The target is the Nif11 domain-containing protein from Desulfovibrionaceae, and the binder is an antibody Fv, with its heavy chain marked H: and its light chain L:, each numbered sequentially from its first residue.

Target sequence: MTLIEHGELVRRALEYVQEERCRRPDAPLSSLLDEAGMRFNLTPLDAAQLARLFSETGQEPSAPCKR

Starting design: VH: QVQLVQSGAEVKKPGSSVKVSCKASGGSSTVLFISWVRQAPGQGLEWMGWILAIFGTTNYAQKFQGRVIITADESSNTAYMELNSLKSEDTAVYYCAKRRPYFDSSGSLNLRGPMHIWGQGTMVTVSS VL: DIVLTQTPLSLPVSLGDQASISCRSSQSVLDSNGNNYLHWYLQKPGQSPKLLIYKASNRASGVPDRFSGSGSGTDFTLKISRVEAEDLGVYFCSQTGDESPTTFGAGTKLELK

In silico complex, binder last:
């Protein structure tokens, strides 16, 4: 079992969600968050915090899709 | 509906340490992005540092570097500030305050939001 | 560190007066997206600070429209169009950095003449 720092996995998960929102703009955010949690093996607490980051900040920025 | 509740007042001797807690309650899970700010009697506000618990990231004011340790326990929604080697000039009310991260127009995570929710403050008195 | 200079440090008023408080930053707080990371707080006697204005000009929830913020870059102003008794206290400006420290102005005490 490879030990990866907790915050690093969550950062990767965030990057994944942001890239996939760009690639799949019609995908529900909840589905992308579920994919990230599974892909990066997030704990339930970290997955919830990641979802909260998107919901509490109110943050669908109007910016073009980033590369 | 999120509230920050801090631990009770403390009286400390010079050279000792204090650890103040700050529990976020109300609503479900919240992003634990907590700043610590102190205010000596009759004085202004002095920022000490912050923690963004989801990434385990901290940032400390240079004045407190080496004396302050800010930690968090996400499972209990609680942040902590420990100040070591206390001096009489450390007598102050210590506040925790929640900041809000947001995504800016480029989609990047922005940490420059205001402190929009404040705890009730914890009086720490350092006297011999 | 970015130094914030507030003027005046004490502002005696009568109720109903207009009040104006200045905050000058030693470095620009404007980012490339046009955001000014300068915020205003009010601390009433015996209370915790409360957010009034964020990002120079945005009123926080529940803040009356008699409060307004303006300015950009290094020069910022908080105005109160008609001072009420509940507005008395100490006003602080603050700037927030991403990697750099958060700093506060020294405060402006709004008090009755």
């Amino acid at each position: 079992m490879t030990l990866i720092e907790h915050g690093e996995l969550v950062r990767r998960a965030l990057e994944y969600v942001q890239e996939e929102r760009c690639r799949r703009p019609d995908a529900p955010l909840s589905s992308l968050l579920d994919e990230a949690g599974m892909r990066f093996n997030l704990t339930p607490l970290d997955a919830a915090q990641l979802a909260r980051l998107f919901s509490e900040t109110g943050q669908e920025p109007s910016a073009p899709c980033k590369r | 509906q999120v509230q920050l509740v801090q631990s009770g007042a403390e009286v400390k001797k010079p050279g000792s340490s204090v650890k103040v807690s700050c529990k976020a309650s109300g609503g479900s899970s919240t992003v634990l992005f907590i700043s610590w700010v102190r205010q000596a009697p009759g004085q202004g506000l002095e920022w000490m540092g912050w923690i963004l618990a989801i990434f385990g990231t901290t940032n400390y004011a240079q004045k407190f570097q080496g004396r302050v340790i800010i930690t968090a326990d996400e499972s209990s929604n609680t942040a902590y500030m420990e100040l070591n080697s206390l001096k009489s000039e450390d007598t102050a009310v210590y506040y925790c305050a929640k900041r809000r991260p947001y995504f800016d127009s480029s989609g990047s995570l922005n940490l420059r939001g205001p402190m929009h929710i404040w705890g009730q403050g914890t009086m720490v008195t350092v006297s011999s | 560190d970015i130094v914030l200079t507030q003027t005046p440090l004490s502002l005696p008023v009568s109720l109903g007066d207009q009040a104006s408080i200045s905050c000058r930053s030693s470095q620009s707080v404007l980012d490339s997206n046009g955001n000014n990371y300068l915020h205003w707080y009010l601390q009433k006697p015996g209370q915790s600070p409360k957010l009034l204005i964020y990002k120079a000009s945005n009123r926080a929830s529940g803040v009356p429209d008699r409060f307004s913020g303006s300015g950009s870059g290094t020069d910022f102003t908080l105005k109160i169009s008609r001072v009420e008794a509940e507005d008395l206290g100490v006003y602080f400006c603050s700037q927030t950095g991403d990697e750099s420290p958060t700093t506060f102005g020294a405060g402006t005490k709004l008090e009755l003449k």

Every structure and outcome described here was computed rather than measured, and no experiment has yet tested any of these effects.

The first candidate carried two changes in CDR-H2, H:A53->I and H:I54->S. Its predicted affinity decreased sharply, and the starting design remained the best design so far. H:I54 had packed against target V10, Q49 and L50, while H:A53 only brushed target H6. The model could not place either new residue reliably, so the replacement contacts are unknown. One plausible reason is that serine, small and polar, could not replace the greasy contact made by isoleucine, but the bulkier residue at 53 may also have contributed.

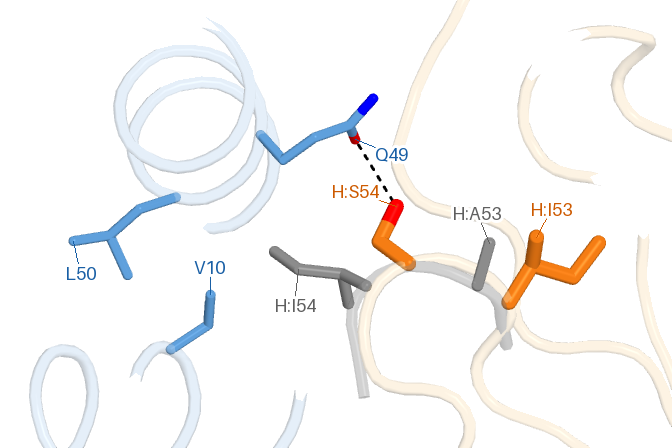
Close-up of H:I54->S and H:A53->I, with the old side chains in gray, the new ones in orange and target residues V10, Q49 and L50 in blue. Here and below, any dashes link polar atoms that lie close in one sampled model; the text counts only contacts that most of the models share.

The next candidate paired H:V31->T in CDR-H1 with H:P101->L in CDR-H3. Predicted affinity increased, and both changes were carried forward. H:V31 had packed on target R52 and L53 while its backbone hydrogen-bonded to target E56; T31 kept the backbone bond but lost the packing. H:P101 had packed on target L53, whereas L101 made only light contact with L53 and T57. H:E74 also lost its packing on target L45, and H:Y102 its packing on T57. The contacts therefore do not explain the gain, and the pair cannot say which change produced it.

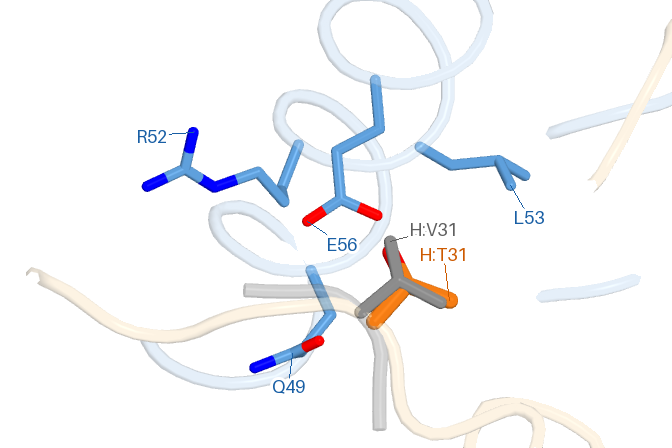
Close-up of H:V31->T, with target residues Q49, R52, L53 and E56.

A single change followed in CDR-H3, H:S105->G. Predicted affinity was essentially unchanged, so S105 was kept. In the best design so far, S105 lay at the edge of the interface, lightly touching target S62, A63 and P64. Glycine held no lasting contact there. Since the serine contributed so little contact, its removal probably had little to disturb.

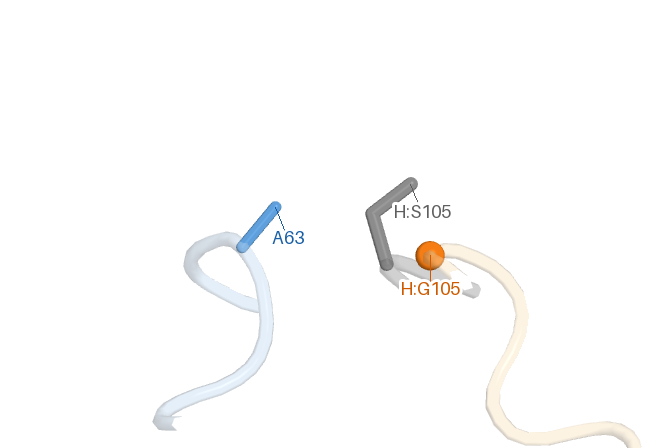
Close-up of H:S105->G, with target residue A63.

The light chain was altered next, through L:G97->T in CDR-L3. Predicted affinity held level, and the change was not adopted. Neither glycine nor threonine made a stable contact with the target. A side chain added outside the interface would be expected to have little direct effect on binding.

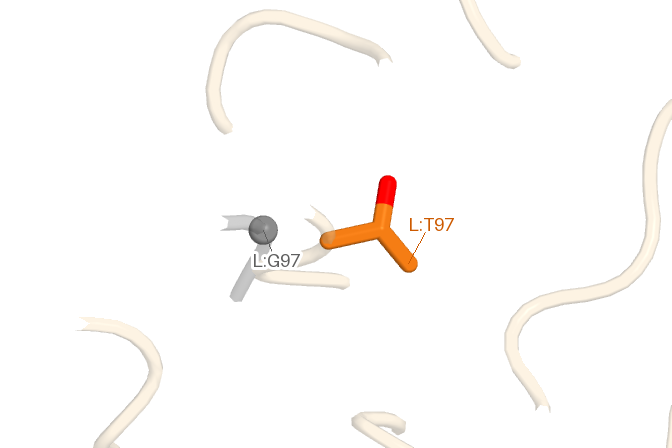
Close-up of L:G97->T, where no target residue is close enough to be drawn.

Attention returned to CDR-H2 with H:I54->L. This made no appreciable difference to predicted affinity, and isoleucine stayed in the best design so far. Both residues packed on target V10, Q49 and L53. Leucine and isoleucine are equally greasy and similar in size, which probably explains why one could stand in for the other.

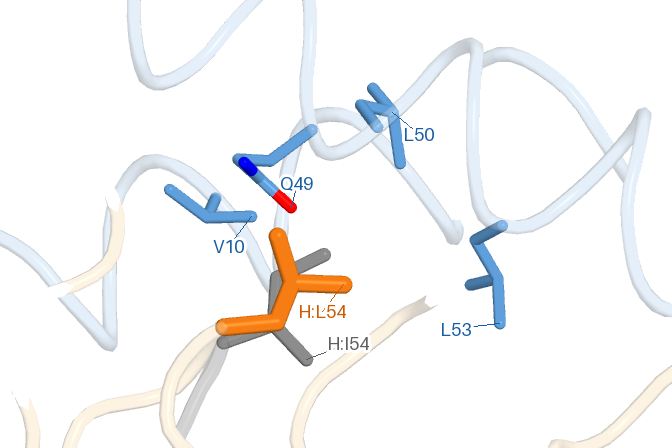
Close-up of H:I54->L, with target residues V10, Q49, L50 and L53.

Two changes in CDR-H1 came together in the next candidate: H:S29->I and H:T31->V, the latter restoring the starting residue. Predicted affinity increased again, and both were carried forward. H:S29 had lightly touched target Q49 and R52, but I29 made no lasting contact. V31 packed on target R52, L53 and E56, where T31 had offered only a backbone hydrogen bond to E56. The whole modelled pose also shifted: H:T30 gained packing on target Q49 and H:Y102 on G58 and E60, while H:T30 lost a hydrogen bond to E56 and H:K98 its salt bridge with E56. H:E74 also moved away from the like charge of target D46. Valine's greasier side chain may have helped through its recovered packing, but I29 was not tested separately.

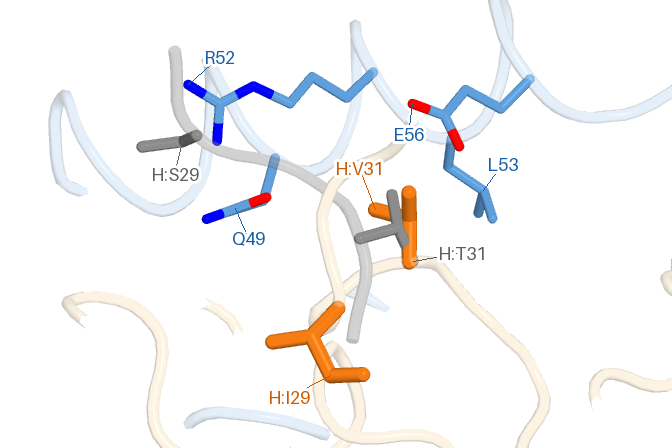
Close-up of H:T31->V and H:S29->I, with target residues Q49, R52, L53 and E56.

H:S108->R then placed a large, positively charged residue in CDR-H3. Predicted affinity stayed about the same, and S108 was retained. Neither side chain made a steady contact with the target. Arginine's charge and length thus found no modelled partner here, which fits the flat result.

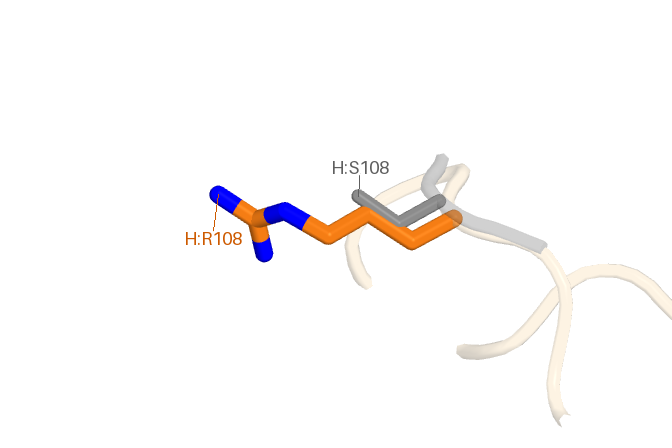
Close-up of H:S108->R, where no target residue is close enough to be drawn.

The following candidate joined H:I54->V in CDR-H2 to H:L101->P in CDR-H3, a return to the starting proline. Predicted affinity decreased, and neither change was kept. I54 had packed on target V10, Q49 and L53; V54 kept only Q49. L101 had lightly touched target L53, T57 and G58, while P101 formed a backbone-to-backbone hydrogen bond with G58. Nearby, H:F55 exchanged packing on target L14 for packing on L53. The shorter valine may have reached less of the greasy surface, though the loss could equally have come from proline.

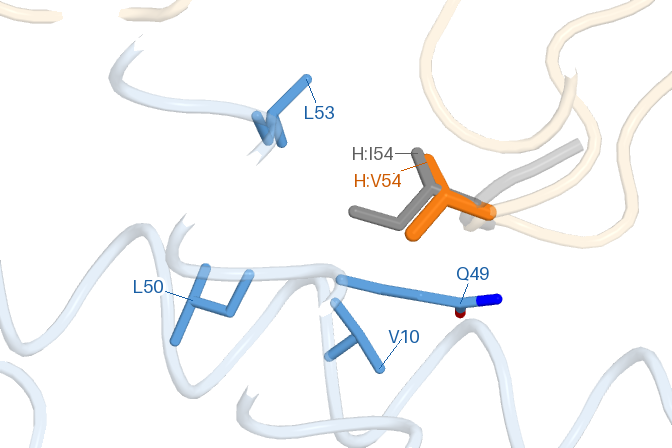
Close-up of H:I54->V, with target residues V10, Q49, L50 and L53.

Valine appeared again in H:I54->V, this time alongside H:G107->L in CDR-H3. Predicted affinity was little altered, and the best design so far stood. V54 again kept Q49 but lost V10 and L53. L107 preserved the backbone hydrogen bond that G107 made to target Q18 and added packing on Q18, C22 and C65. H:V31 gained packing on Q49, H:L32 on E56 and H:F55 on L53. Leucine's added greasy contact may have offset what valine gave up; alternatively, V54 may simply be tolerated.

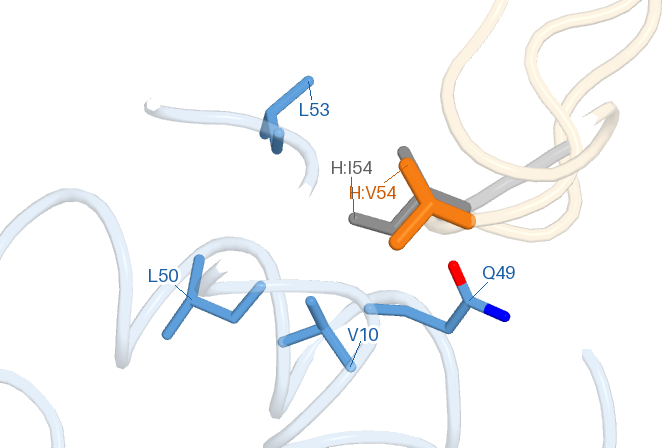
Close-up of H:I54->V, with target residues V10, Q49, L50 and L53.

Next came H:L52->F, a single change in CDR-H2. Predicted affinity increased, and F52 joined the best design so far. L52 had made no steady contact with the target, whereas F52 packed on target L53. H:V31 gained packing on Q49 while losing it on E56, H:L32 packed on E56, and the salt bridge between H:K98 and E56 returned. The larger aromatic side chain probably helped by reaching a greasy target residue that leucine had missed.

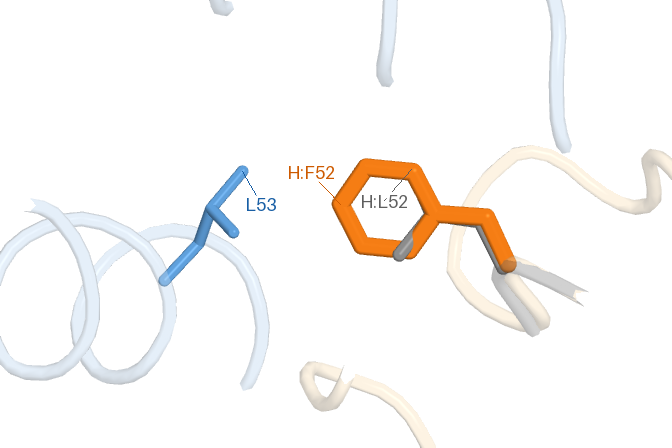
Close-up of H:L52->F, with target residue L53.

Two neighbours in CDR-H3 were then altered together, H:F103->Y and H:D104->W. Predicted affinity fell steeply, and both original residues were retained. F103 had packed on target L14, Q18, F54 and T57, with backbone-to-backbone hydrogen bonds to G58 and E60. Y103 kept the packing but lost those bonds. D104 had lightly touched target Q59 and E60; W104 instead brushed Q18 and P61. The backbone bond from H:G107 to Q18 also disappeared. The much bulkier tryptophan may have disturbed the loop, but the pair leaves open how much tyrosine contributed.

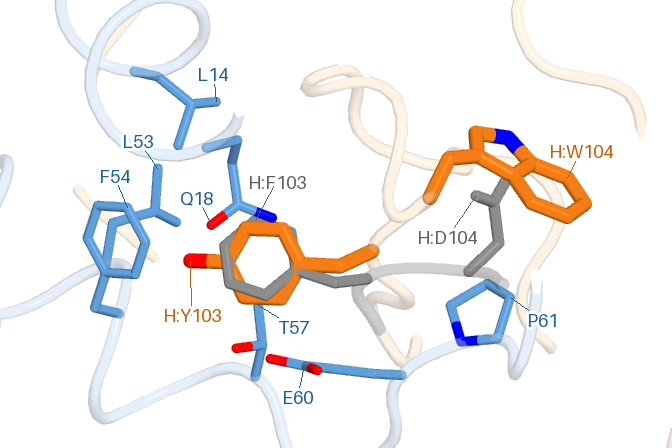
Close-up of H:F103->Y and H:D104->W, with target residues L14, Q18, L53, F54, T57, E60 and P61.

A further candidate combined H:F52->W in CDR-H2 with H:D104->G in CDR-H3. It too showed a large decrease in predicted affinity, and was set aside. W52 still packed on target L53, as F52 had. G104 stayed in light contact with target Q59 and E60 and also touched A63. H:N110 gained a hydrogen bond to E60, but H:E74 lost its packing on L45 and H:L101 its packing on T57. These modest exchanges do not account for so large a drop, and the two changes cannot be separated.

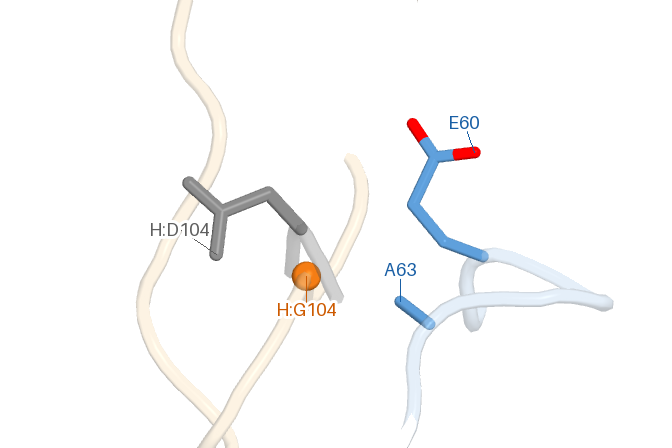
Close-up of H:D104->G, with target residues E60 and A63.

H:F55->Y tested a single aromatic exchange in CDR-H2. Predicted affinity decreased greatly, and phenylalanine was kept. F55 had packed on target V10, R11, L14 and L53. Y55 retained only the contact with R11. Tyrosine's polar hydroxyl probably suited this largely greasy site poorly, in keeping with the loss of all three aliphatic partners.

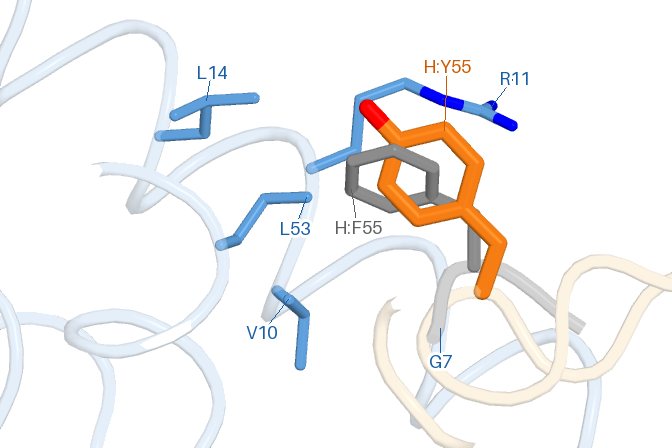
Close-up of H:F55->Y, with target residues G7, V10, R11, L14 and L53.

The next candidate brought together H:I54->W in CDR-H2 and H:S105->V in CDR-H3. Predicted affinity dropped heavily, and the best design so far was left unaltered. W54 made more contacts than I54, packing on target V10, D46, Q49, L50 and L53 and hydrogen-bonding to D46. Meanwhile V105 lost the backbone-to-backbone hydrogen bond that S105 had formed with A63, and only lightly touched A63 and K66. Packing also vanished between H:V31 and R52, H:L32 and E56, and H:F52 and L53. Tryptophan's bulk may have gained local contact at its neighbours' expense, although the change at 105 came with it.

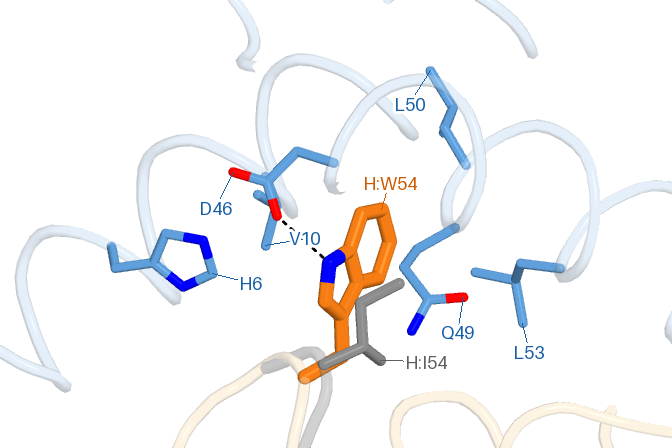
Close-up of H:I54->W, with target residues H6, V10, D46, Q49, L50 and L53.

The last candidate paired H:F55->L in CDR-H2 with H:Y102->S in CDR-H3. Predicted affinity decreased sharply once more, and neither change was accepted. L55 packed only on target R11, losing V10, L14 and L53. Y102 had packed on target G58 and E60, while S102 merely brushed E60 and P61. H:T30 lost a hydrogen bond to Q49, H:L32 its packing on E56, and H:L101 its backbone-to-backbone bond with G58. Both positions lost a large aromatic ring, which may explain the thinner contact, but their effects remain joined.

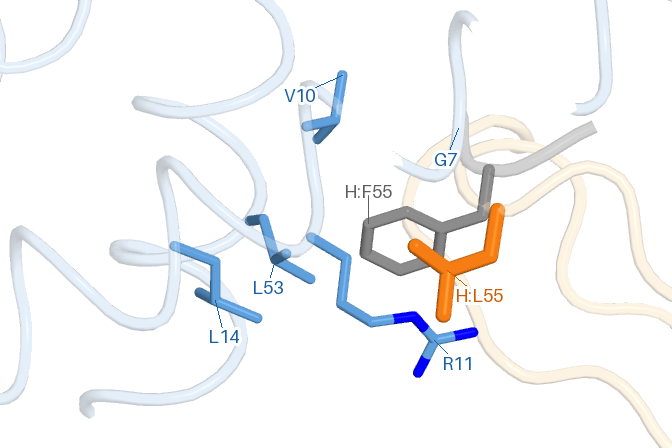
Close-up of H:F55->L, with target residues G7, V10, R11, L14 and L53.

The best design overall was therefore the one that gained H:L52->F. It differs from the start by H:S29->I, H:L52->F and H:P101->L, with V31 back in place, and its predicted affinity is far higher than that of the starting design. The modelled interface carries moderate confidence.

Final design: VH: QVQLVQSGAEVKKPGSSVKVSCKASGGSITVLFISWVRQAPGQGLEWMGWIFAIFGTTNYAQKFQGRVIITADESSNTAYMELNSLKSEDTAVYYCAKRRLYFDSSGSLNLRGPMHIWGQGTMVTVSS VL: DIVLTQTPLSLPVSLGDQASISCRSSQSVLDSNGNNYLHWYLQKPGQSPKLLIYKASNRASGVPDRFSGSGSGTDFTLKISRVEAEDLGVYFCSQTGDESPTTFGAGTKLELK

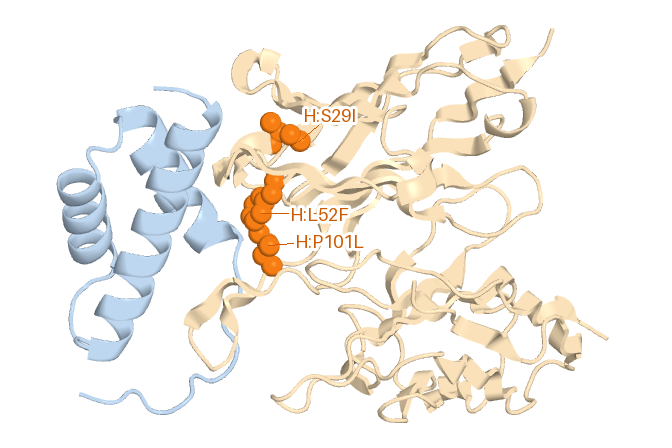
The whole final complex, with the target in pale blue, the binder in pale orange and the side chains that differ from the start as orange spheres.

For this target, the predictions favor a greasy heavy-chain surface set against V10, L14 and L53. Position H:55 gives the clearest lesson: phenylalanine reached all three, while tyrosine alone was strongly unfavorable and leucine, tested with another change, also lost those contacts. At H:52, phenylalanine was favored over leucine; tryptophan fared badly only in combination with a change at 104. At H:54, isoleucine and leucine were interchangeable. Valine's effect was unclear, and serine and tryptophan are best avoided for now, though each was tested with a partner.

The surrounding positions call for more caution. Valine at H:31 supplied greasy packing, but its benefit was never isolated from isoleucine at 29. Leucine at H:101 appeared in an improved pair, and returning to proline accompanied a decline, so leucine is favored without being proven responsible. In CDR-H3, the predictions support keeping F103, D104 and Y102, since every candidate that altered them did much worse, always with two changes at once.

Polar contacts frame this greasy center. In the final model, H:K98 pairs with target E56 and L:K55 with E60, so positive charge suits those places, although neither lysine was varied and one improved candidate lacked the K98 bridge. Backbone hydrogen bonds to Q18, G58, E60 and A63 make the shape of CDR-H3 worth preserving. Changes at H:108 and L:97, away from steady contact, offered no predicted benefit. The predictions thus favor well-fitted greasy and aromatic side chains at the center, positive charge beside the acidic residues, and caution with added bulk or polarity where the fit is already close.